# Shaping a nanobody against a DUF1801 domain-containing protein

The target is a DUF1801 domain-containing protein from the Terrabacteria group, possibly one domain of a longer chain. The site is mostly helical, with alanine, leucine and proline side chains lying among charged ones.

Target sequence: MAGGKPAVTPEHILTGHTPEIVDLANQLRGLVRAAAAELAETAYPVWHAIGYRHPAAGYVCGIFPYADHLKVYFEHGRFLPDPAGVLEGDGQQTRYVRIQDEDELAAKAPALADLVTAGIGFKN

Starting nanobody (VHH) sequence: QVQLVESGGGLVQAGGSLRLSCAASGSISRFLGAGWYRQAPGKQRELVATIDNSGSTIYADSVKGRFTISRDNAKNTVYLQMNSLKPEDTAVYYCRHILLLGTDLSLYWGQGTQVTVSS

Folding the sequences together gives this model.
């Protein structure tokens, strides 16, 4: 019983974006992997995103590329500690971190790594 | 490639001071940020202080006014000055660096240094 459609890849999600956005997205993918190697990376074409699931905690966060920036959404962001004040948004439980360029990634990278770790510990 | 060497821990009486150091060695293209975290027995590791590439700092409420994080860019070394130490500060302290090595973004943790504050 082989067969099935080819899986969509993170590279497919990034198709059509500028080289600058592609580079930032790949740096963010590296940051998430470095912060928590146990997360499974999956492309979500309906959301136009690269998402991360923990085997026990479920969906944790996702990278959403746009024309001139990226957002990293945290599924339970409202409830995560944010001493750096980098979380934005007013959703029922989700929050995001905006990344526009390499300098902003550099400034927010420590907080992003901490948010990934906190997001894994949240569920259940 | 990159190794972090922590030093400066030890035993100190309450009210005393310690200065922790964390030197990053190796070929580093760009510093993105560093911080100090601590873990007491039976507790989860918690943030103590961070410093980003612009020099902006963040402190846990429990250490504000007593601890100071700083960085010597030339030595790729981050410091934690700990004043007015309390028994509650007893923990293993870990440094973390977030660095670019060429185009690769990576996180590096130190091995940890024990700080024990006796009453």
């Amino acid at each position: 019983m082989a067969g099935g459609k080819p899986a969509v890849t993170p590279e497919h999600i990034l198709t059509g974006h500028t080289p600058e956005i592609v580079d930032l997205a790949n740096q963010l993918r590296g940051l998430v992997r470095a912060a928590a190697a146990e997360l499974a990376e999956t492309a979500y074409p309906v959301w136009h995103a690269i998402g991360y699931r923990h085997p026990a905690a479920g969906y944790v966060c996702g990278i959403f590329p746009y024309a001139d920036h990226l957002k990293v959404y945290f599924e339970h962001g409202r409830f995560l500690p944010d001493p750096a004040g980098v979380l934005e948004g007013d959703g029922q439980q989700t929050r995001y971190v905006r990344i526009q360029d390499e300098d902003e990634l550099a400034a927010k990278a420590p907080a992003l790594a901490d948010l990934v770790t906190a997001g894994i510990g949240f569920k259940n | 490639q990159v190794q972090l060497v922590e030093s400066g821990g030890g035993l100190v009486q309450a009210g005393g001071s310690l200065r922790l150091s964390c030197a990053a060695s190796g070929s580093i293209s760009r510093f993105l940020g560093a911080g100090w975290y601590r873990q007491a027995p039976g507790k989860q590791r918690e943030l103590v202080a961070t410093i980003d590439n612009s020099g902006s700092t963040i402190y846990a409420d429990s250490v504000k006014g007593r601890f100071t994080i700083s960085r010597d860019n030339a030595k790729n070394t981050v410091y934690l000055q700990m004043n007015s130490l309390k028994p509650e500060d007893t923990a293993v302290y870990y440094c973390r660096h977030i660095l670019l090595l060429g185009t690769d973004l990576s996180l590096y943790w130190g091995q940890g240094t024990q700080v024990t504050v006796s009453s």

Residues are numbered sequentially along each chain, not by an antibody scheme. All structures and outcomes here are computed rather than measured. Each candidate is made from the running best, initially the starting nanobody, and compared with it.

## 1. Arg96→Thr

Q: True or false: with Arg96→Thr, the binder no longer binds as well as the running best?

A: True, it is predicted to bind far less well. In CDR3, binder Arg96 forms a salt bridge with target Asp114 and a hydrogen bond to the backbone of target Pro110. Threonine is short and uncharged, so it probably replaces neither, and no reliable pose emerges.

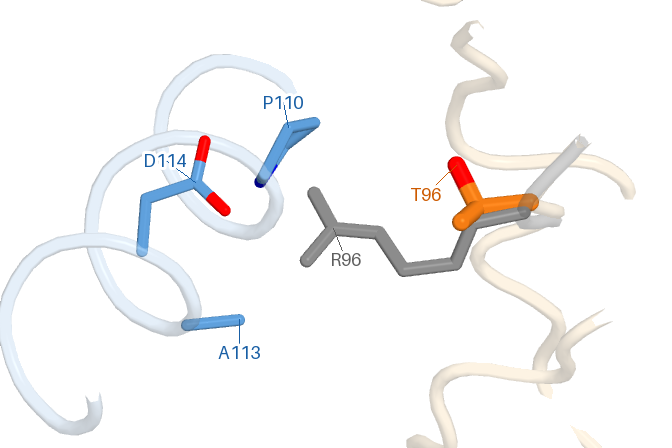
Arg96→Thr overlaid on the earlier pose near target Pro110 and Asp114, with the old side chain gray, the new one orange and target residues blue. Dashes in these pictures mark polar contacts in a single prediction; the text counts only contacts that most of the models share.

## 2. Arg96→Trp/Thr103→Leu

Q: Is Arg96→Trp/Thr103→Leu positive, negative or null for affinity?

A: Most likely negative, with a large predicted loss. The binder cannot be placed with confidence. Tryptophan has no charge to pair with target Asp114, while binder Thr103 only grazes target Gln27 before the change. That makes position 96 the likelier cause, though the mutations are not separated.

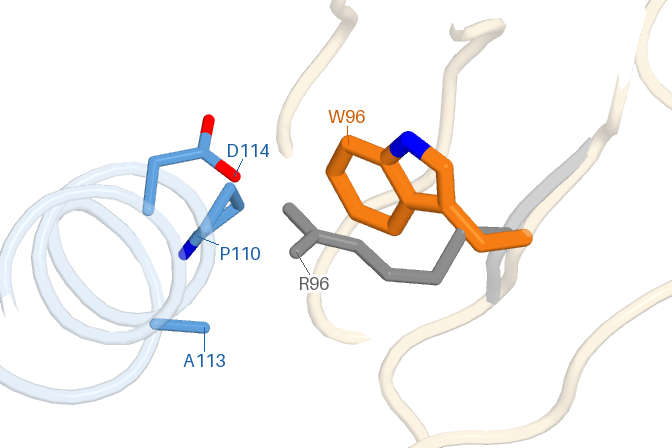
Arg96→Trp overlaid on the earlier pose, beside target Pro110, Ala113 and Asp114.

## 3. Leu32→Met

Q: Would you keep the Leu32→Met variant or drop it?

A: Keep it; predicted binding improves greatly, and it becomes the running best. In CDR1, binder Leu32 rests against target Ala106, whereas methionine also reaches target Leu105. Its longer, flexible side chain seems to fit this nonpolar patch better. Packing also appears between binder Arg30, Thr50 and Asp52 and target Glu102, Pro110 and Ala107, respectively.

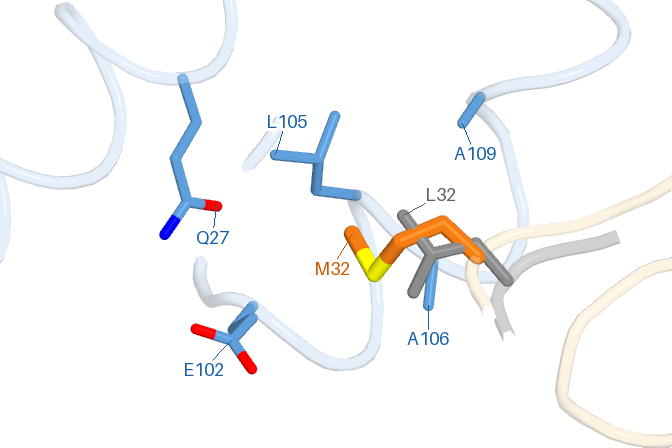
Leu32→Met among target Glu102, Leu105, Ala106 and Ala109.

## 4. Arg30→Tyr/Thr50→Ala/Leu105→Ile

Q: Should Arg30→Tyr/Thr50→Ala/Leu105→Ile be avoided?

A: Yes, predicted binding drops sharply, leaving no dependable pose. Tyrosine cannot keep binder Arg30's salt bridges to target Glu102 and Asp103, and alanine offers target Pro110 less surface than threonine. Isoleucine reshapes a CDR3 side chain that lies against target Gln27, Leu31 and Leu105. Any of these could contribute.

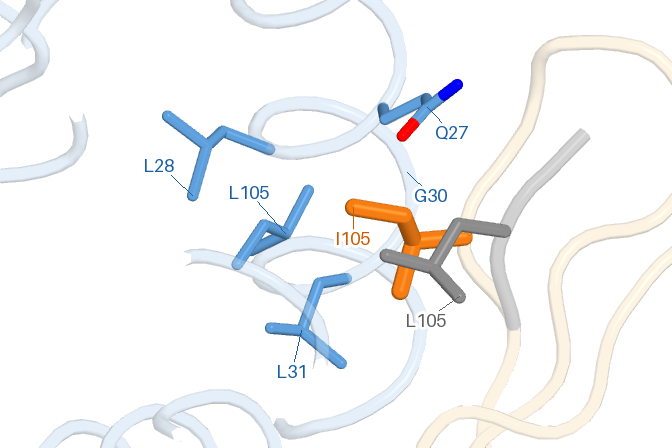
Binder Leu105→Ile superimposed on the earlier pose, near target Gln27, Leu31 and Leu105.

## 5. Ile98→Val/Ser106→Gly

Q: Does Ile98→Val/Ser106→Gly do anything to binding at all?

A: Yes, it weakens predicted binding. In CDR3, binder Ile98 covers target Ala109 and Pro110, but valine, one carbon smaller, reaches only Pro110. Glycine loses serine's faint touch on target Ala34 and may loosen the loop. The packing gained by binder Arg30, Thr50 and Asp52 in candidate 3 disappears too.

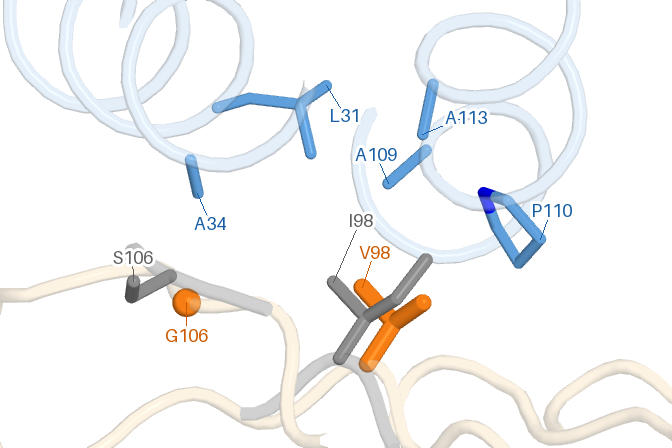
Ile98→Val/Ser106→Gly with target Ala34, Ala109 and Pro110.

## 6. Asp52→Phe/Arg96→Pro/Ile98→Lys

Q: Is Asp52→Phe/Arg96→Pro/Ile98→Lys likely to make the binder stickier?

A: No, it is predicted to be much less sticky. With no trustworthy pose, several explanations remain. Phenylalanine may crowd target Ala107, proline removes the salt bridge to target Asp114 and may distort the binder's backbone, and lysine brings charge to the nonpolar target Ala109 and Pro110.

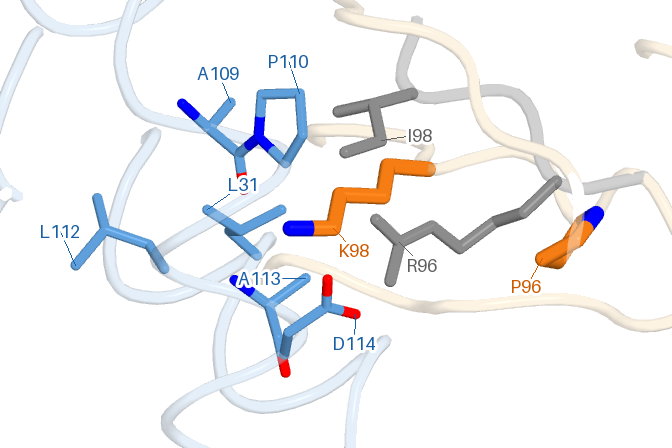
Arg96→Pro/Ile98→Lys overlaid on the earlier pose, near target Ala109, Pro110 and Asp114.

## 7. Asp52→Trp/Ile58→Leu

Q: True or false: with Asp52→Trp/Ile58→Leu, the binder no longer binds as well as the running best?

A: True, computed binding is far weaker, and the pose is uncertain. In CDR2, binder Asp52 sits against target Ala107, where tryptophan may be too bulky. Binder Ile58 meets the target loop at Pro83 and Ala84, a fit that leucine's different branching could disturb.

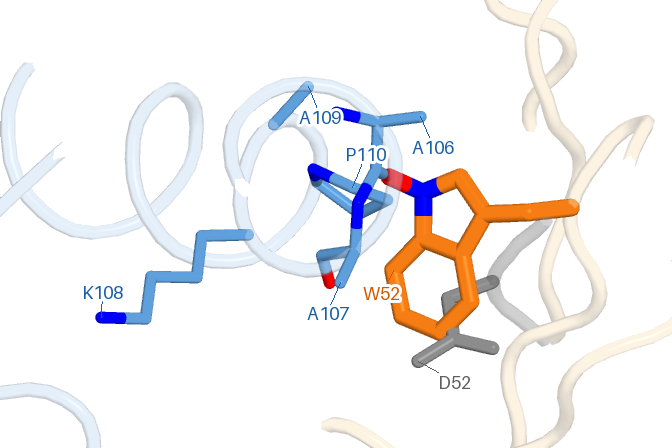
Asp52→Trp beside target Ala106, Ala107 and Lys108.

## 8. Asp52→Gly/Arg96→Lys/Leu107→Lys

Q: How does Asp52→Gly/Arg96→Lys/Leu107→Lys rate for affinity: positive, negative or null?

A: Strongly negative, by prediction, with no convincing pose. Binder Leu107 lies on target Leu31, Ala34, Ala35 and Ala113, a nonpolar patch probably ill suited to lysine. Glycine also removes the side chain touching target Ala107, and binder Lys96 keeps arginine's charge but not its hydrogen-bonding geometry.

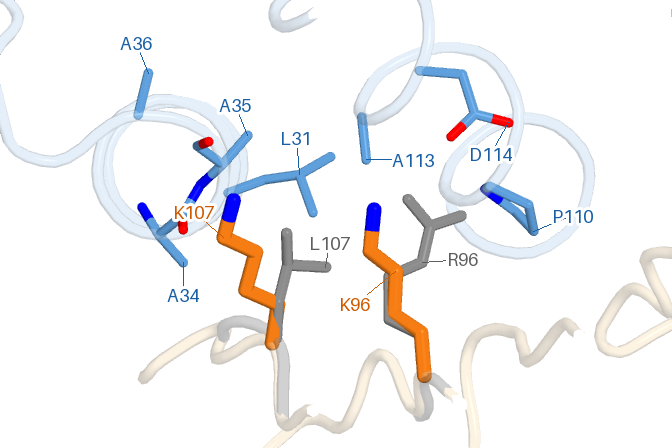
Arg96→Lys/Leu107→Lys superimposed on the earlier pose, near target Leu31, Ala34, Ala35 and Asp114.

## 9. Asp52→Thr

Q: Would you keep the Asp52→Thr variant or drop it?

A: Drop it; predicted binding suffers badly. Threonine retains contact with target Ala107, adds Ala106 and hydrogen-bonds to Asp103. However, binder Arg30 loses its salt bridge to that aspartate and its packing on target Glu102, while binder Met32 leaves target Leu105. These losses apparently outweigh the local gain.

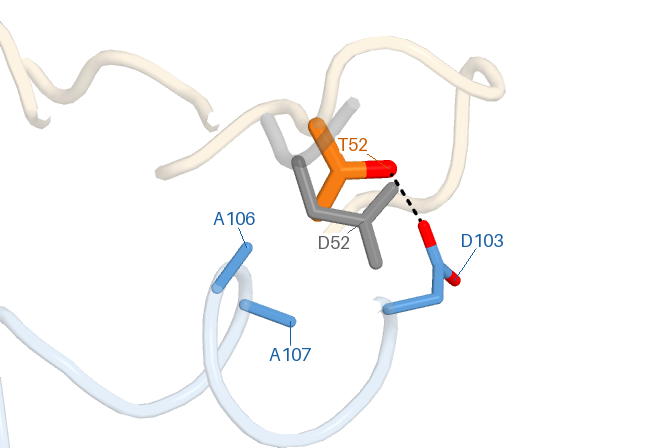
Asp52→Thr near target Asp103, Ala106 and Ala107, with the old binder overlaid on the new pose.

## 10. Ser54→Lys

Q: Should Ser54→Lys be avoided?

A: Yes, on this running best: predicted binding drops steeply. Binder Ser54 in CDR2 has no stable target contact, while lysine forms a salt bridge with target Asp103. Binder Ile58 loses target Pro83. The contacts do not readily explain so large a drop, though lysine may compete with binder Arg30 for the same aspartate.

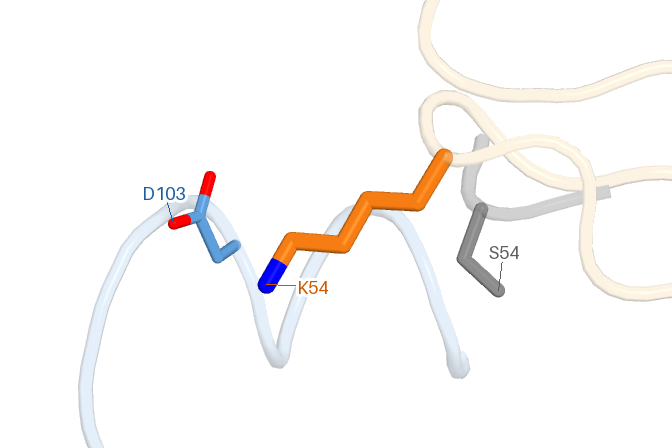
Ser54→Lys beside target Asp103.

## 11. Ser106→Glu

Q: Does Ser106→Glu do anything to binding at all?

A: Yes, it greatly weakens modelled binding, and no reliable pose remains. Binder Ser106 only brushes target Ala34, so lost contact explains little. A larger, charged side chain may be hard to accommodate between binder Leu105 and Leu107, which both lie against the target.

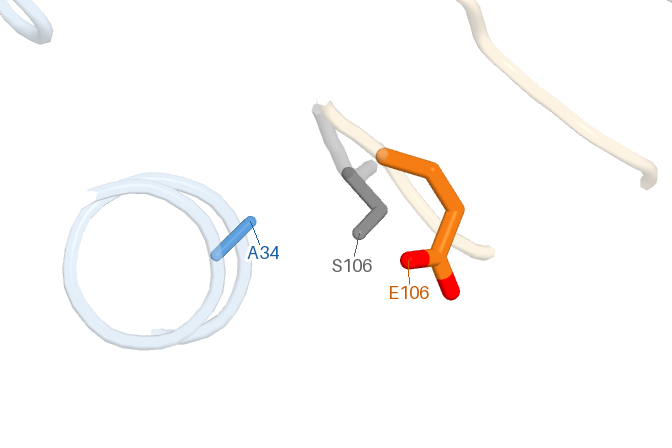
Ser106→Glu beside target Ala34.

## 12. Arg30→Gln/Asp52→Thr/Ser54→Lys

Q: Is Arg30→Gln/Asp52→Thr/Ser54→Lys likely to make the binder stickier?

A: Yes, it is predicted to be stickier and becomes the running best. Binder Gln30 gives up arginine's salt bridges and makes no lasting contact. Binder Thr52 hydrogen-bonds to target Asp103 and packs against Ala106 as well as Ala107, while binder Lys54 now leans on target Asp103.

The pose shifts. Binder Tyr37 gains packing and a backbone hydrogen bond at target Pro110, and binder Met32 trades target Leu105 for Glu102. Binder Asn53 and Ile58 lose target Ala106 and Pro83, respectively.

Thr52 and Lys54 each hurt alone, with Arg30 present. Removing arginine plausibly frees target Asp103 for CDR2, but no candidate isolates that effect.

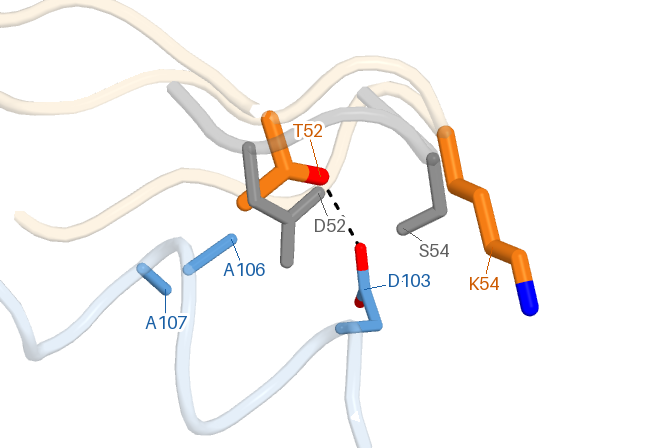
Asp52→Thr/Ser54→Lys near target Asp103, Ala106 and Ala107, with the old binder overlaid on the new pose.

## 13. Tyr59→Leu

Q: True or false: with Tyr59→Leu, the binder no longer binds as well as the running best?

A: False; it is expected to bind about as well. Either side chain merely skims target Ala84, suggesting that this CDR2 position contributes little directly. The running best stays.

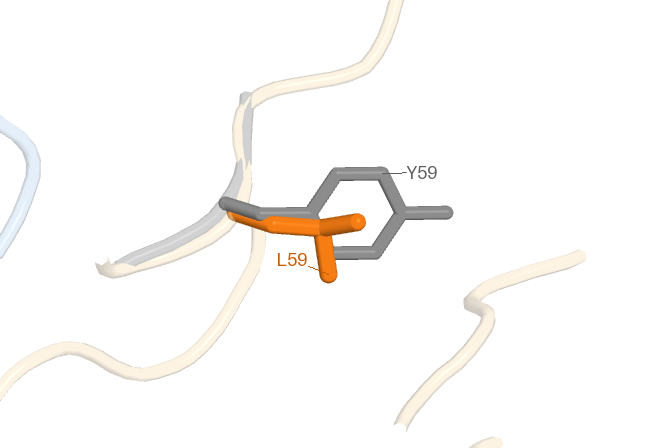
Tyr59→Leu, with no target residue close enough to be drawn.

## 14. Ser56→Thr

Q: Is Ser56→Thr positive, negative or null for affinity?

A: Most likely null, as predicted binding hardly moves. Serine and threonine both carry a hydroxyl, and both hydrogen-bond to target Asp103. The extra methyl group seems to add nothing, and the mutation is not carried forward.

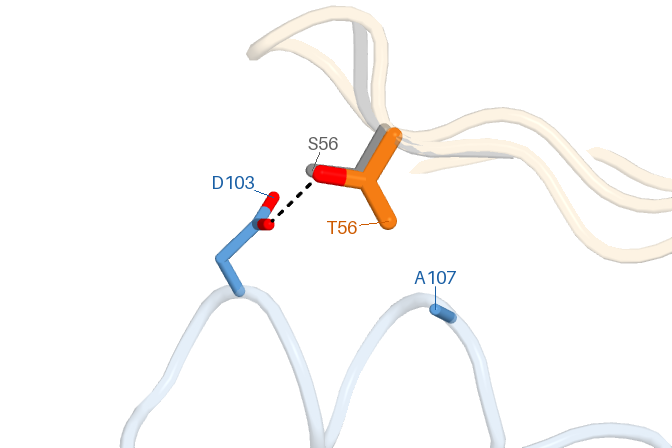
Ser56→Thr with target Asp103 and Ala107.

## 15. Ile58→Thr/Thr103→Val

Q: Would you keep the Ile58→Thr/Thr103→Val variant or drop it?

A: Drop it; computed binding suffers heavily. Binder Ile58 now lies against target Ala107 and Lys108, whereas the smaller, polar threonine meets Ala84 instead. Binder Val103 loses only glancing contacts with target Asn26 and Gln27.

As the pose shifts, binder Tyr37 releases target Pro110 and binder Met32 leaves target Glu102. New contacts from binder Arg96 to the backbone of target Pro110 and binder Leu107 to target Ala34 do not compensate. Position 58 is the likelier cause, though it is not tested alone.

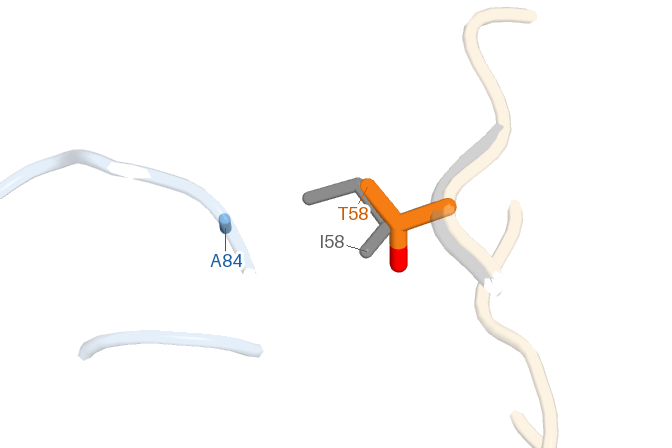
Ile58→Thr near target Ala84, with the old binder overlaid on the new pose.

## 16. Arg96→Leu/Asp104→Leu

Q: Should Arg96→Leu/Asp104→Leu be avoided?

A: Not necessarily; it is predicted to be neutral, and the running best stays. Binder Leu96 exchanges the salt bridge to target Asp114 for packing on Pro110. Binder Leu104 settles against target Gly30, which aspartate only grazes, and binder Glu46 gains target Pro83. New packing may offset the lost charge pair, so arginine appears replaceable in this setting.

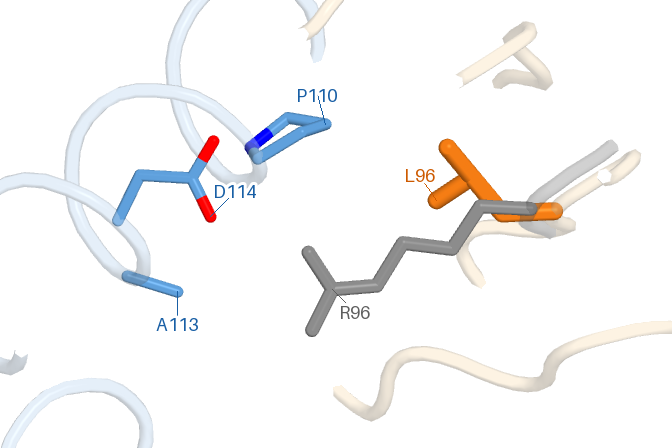
Arg96→Leu with target Pro110, Ala113 and Asp114.

## 17. Met32→Phe/Tyr59→Val

Q: Does Met32→Phe/Tyr59→Val do anything to binding at all?

A: Yes, it strengthens predicted binding and becomes the running best. Binder Phe32 keeps methionine's contacts with target Glu102 and Ala106 and adds target Leu105. Binder Val59 loses tyrosine's faint touch on target Ala84. Elsewhere, binder Leu107 gains target Ala34, and binder Leu105 parts from target Leu105. The broad aromatic ring plausibly fills its patch better, although neither mutation is tested alone.

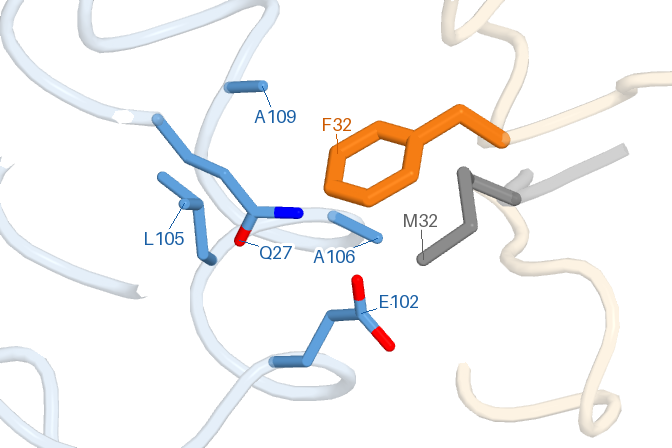
Met32→Phe among target Glu102, Leu105, Ala106 and Ala109.

## The overall best design

Candidate 17 is the overall best, with a confidently modelled interface and far better predicted binding than the start. It carries Arg30→Gln/Leu32→Phe/Asp52→Thr/Ser54→Lys/Tyr59→Val.

Final sequence: QVQLVESGGGLVQAGGSLRLSCAASGSISQFFGAGWYRQAPGKQRELVATITNKGSTIVADSVKGRFTISRDNAKNTVYLQMNSLKPEDTAVYYCRHILLLGTDLSLYWGQGTQVTVSS

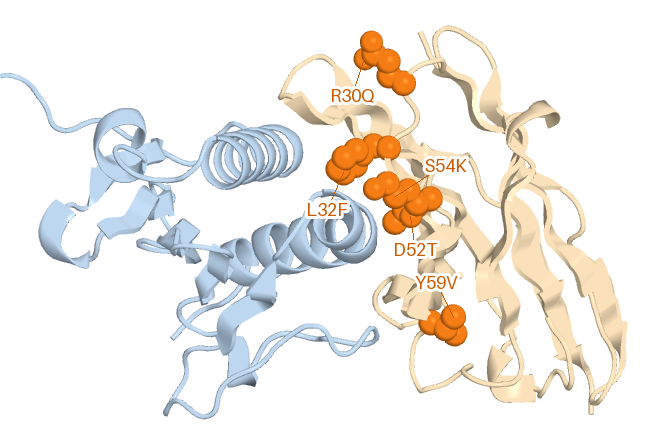
The whole final complex, with the target pale blue, the binder pale orange and side chains that differ from the start as orange spheres.

## What does this target want from a binder?

The predictions favor nonpolar coverage of the target's helices. Binder position 32 does best with methionine or phenylalanine near target Leu105 and Ala106. Binder Ile58 covers target Ala84, Ala107 and Lys108, and binder Ile98 covers target Ala109 and Pro110. Binder Leu105 and Leu107 together meet target Leu31, Ala34 and Ala35.

They also favor well-placed polar partners. Target Asp103 takes hydrogen bonds from the small hydroxyl-bearing binder residues Thr52 and Ser56, with Lys54 alongside. Target Asp114 pairs with binder Tyr37 and Arg96, and target Arg33 with binder Asp104. Arginine is the safer choice at 96, though leucine matches it in a later design when accompanied by Leu104.

The predictions disfavor adding Thr52 or Lys54 singly while Arg30 remains, and placing glutamate at binder position 106. Combined mutations also argue, less directly, against large aromatics at 52, smaller side chains at 58 or 98, and charge at 98 or 107. Here, a new hydrogen bond or salt bridge does not by itself improve predicted binding; its value appears to depend on the neighboring side chains.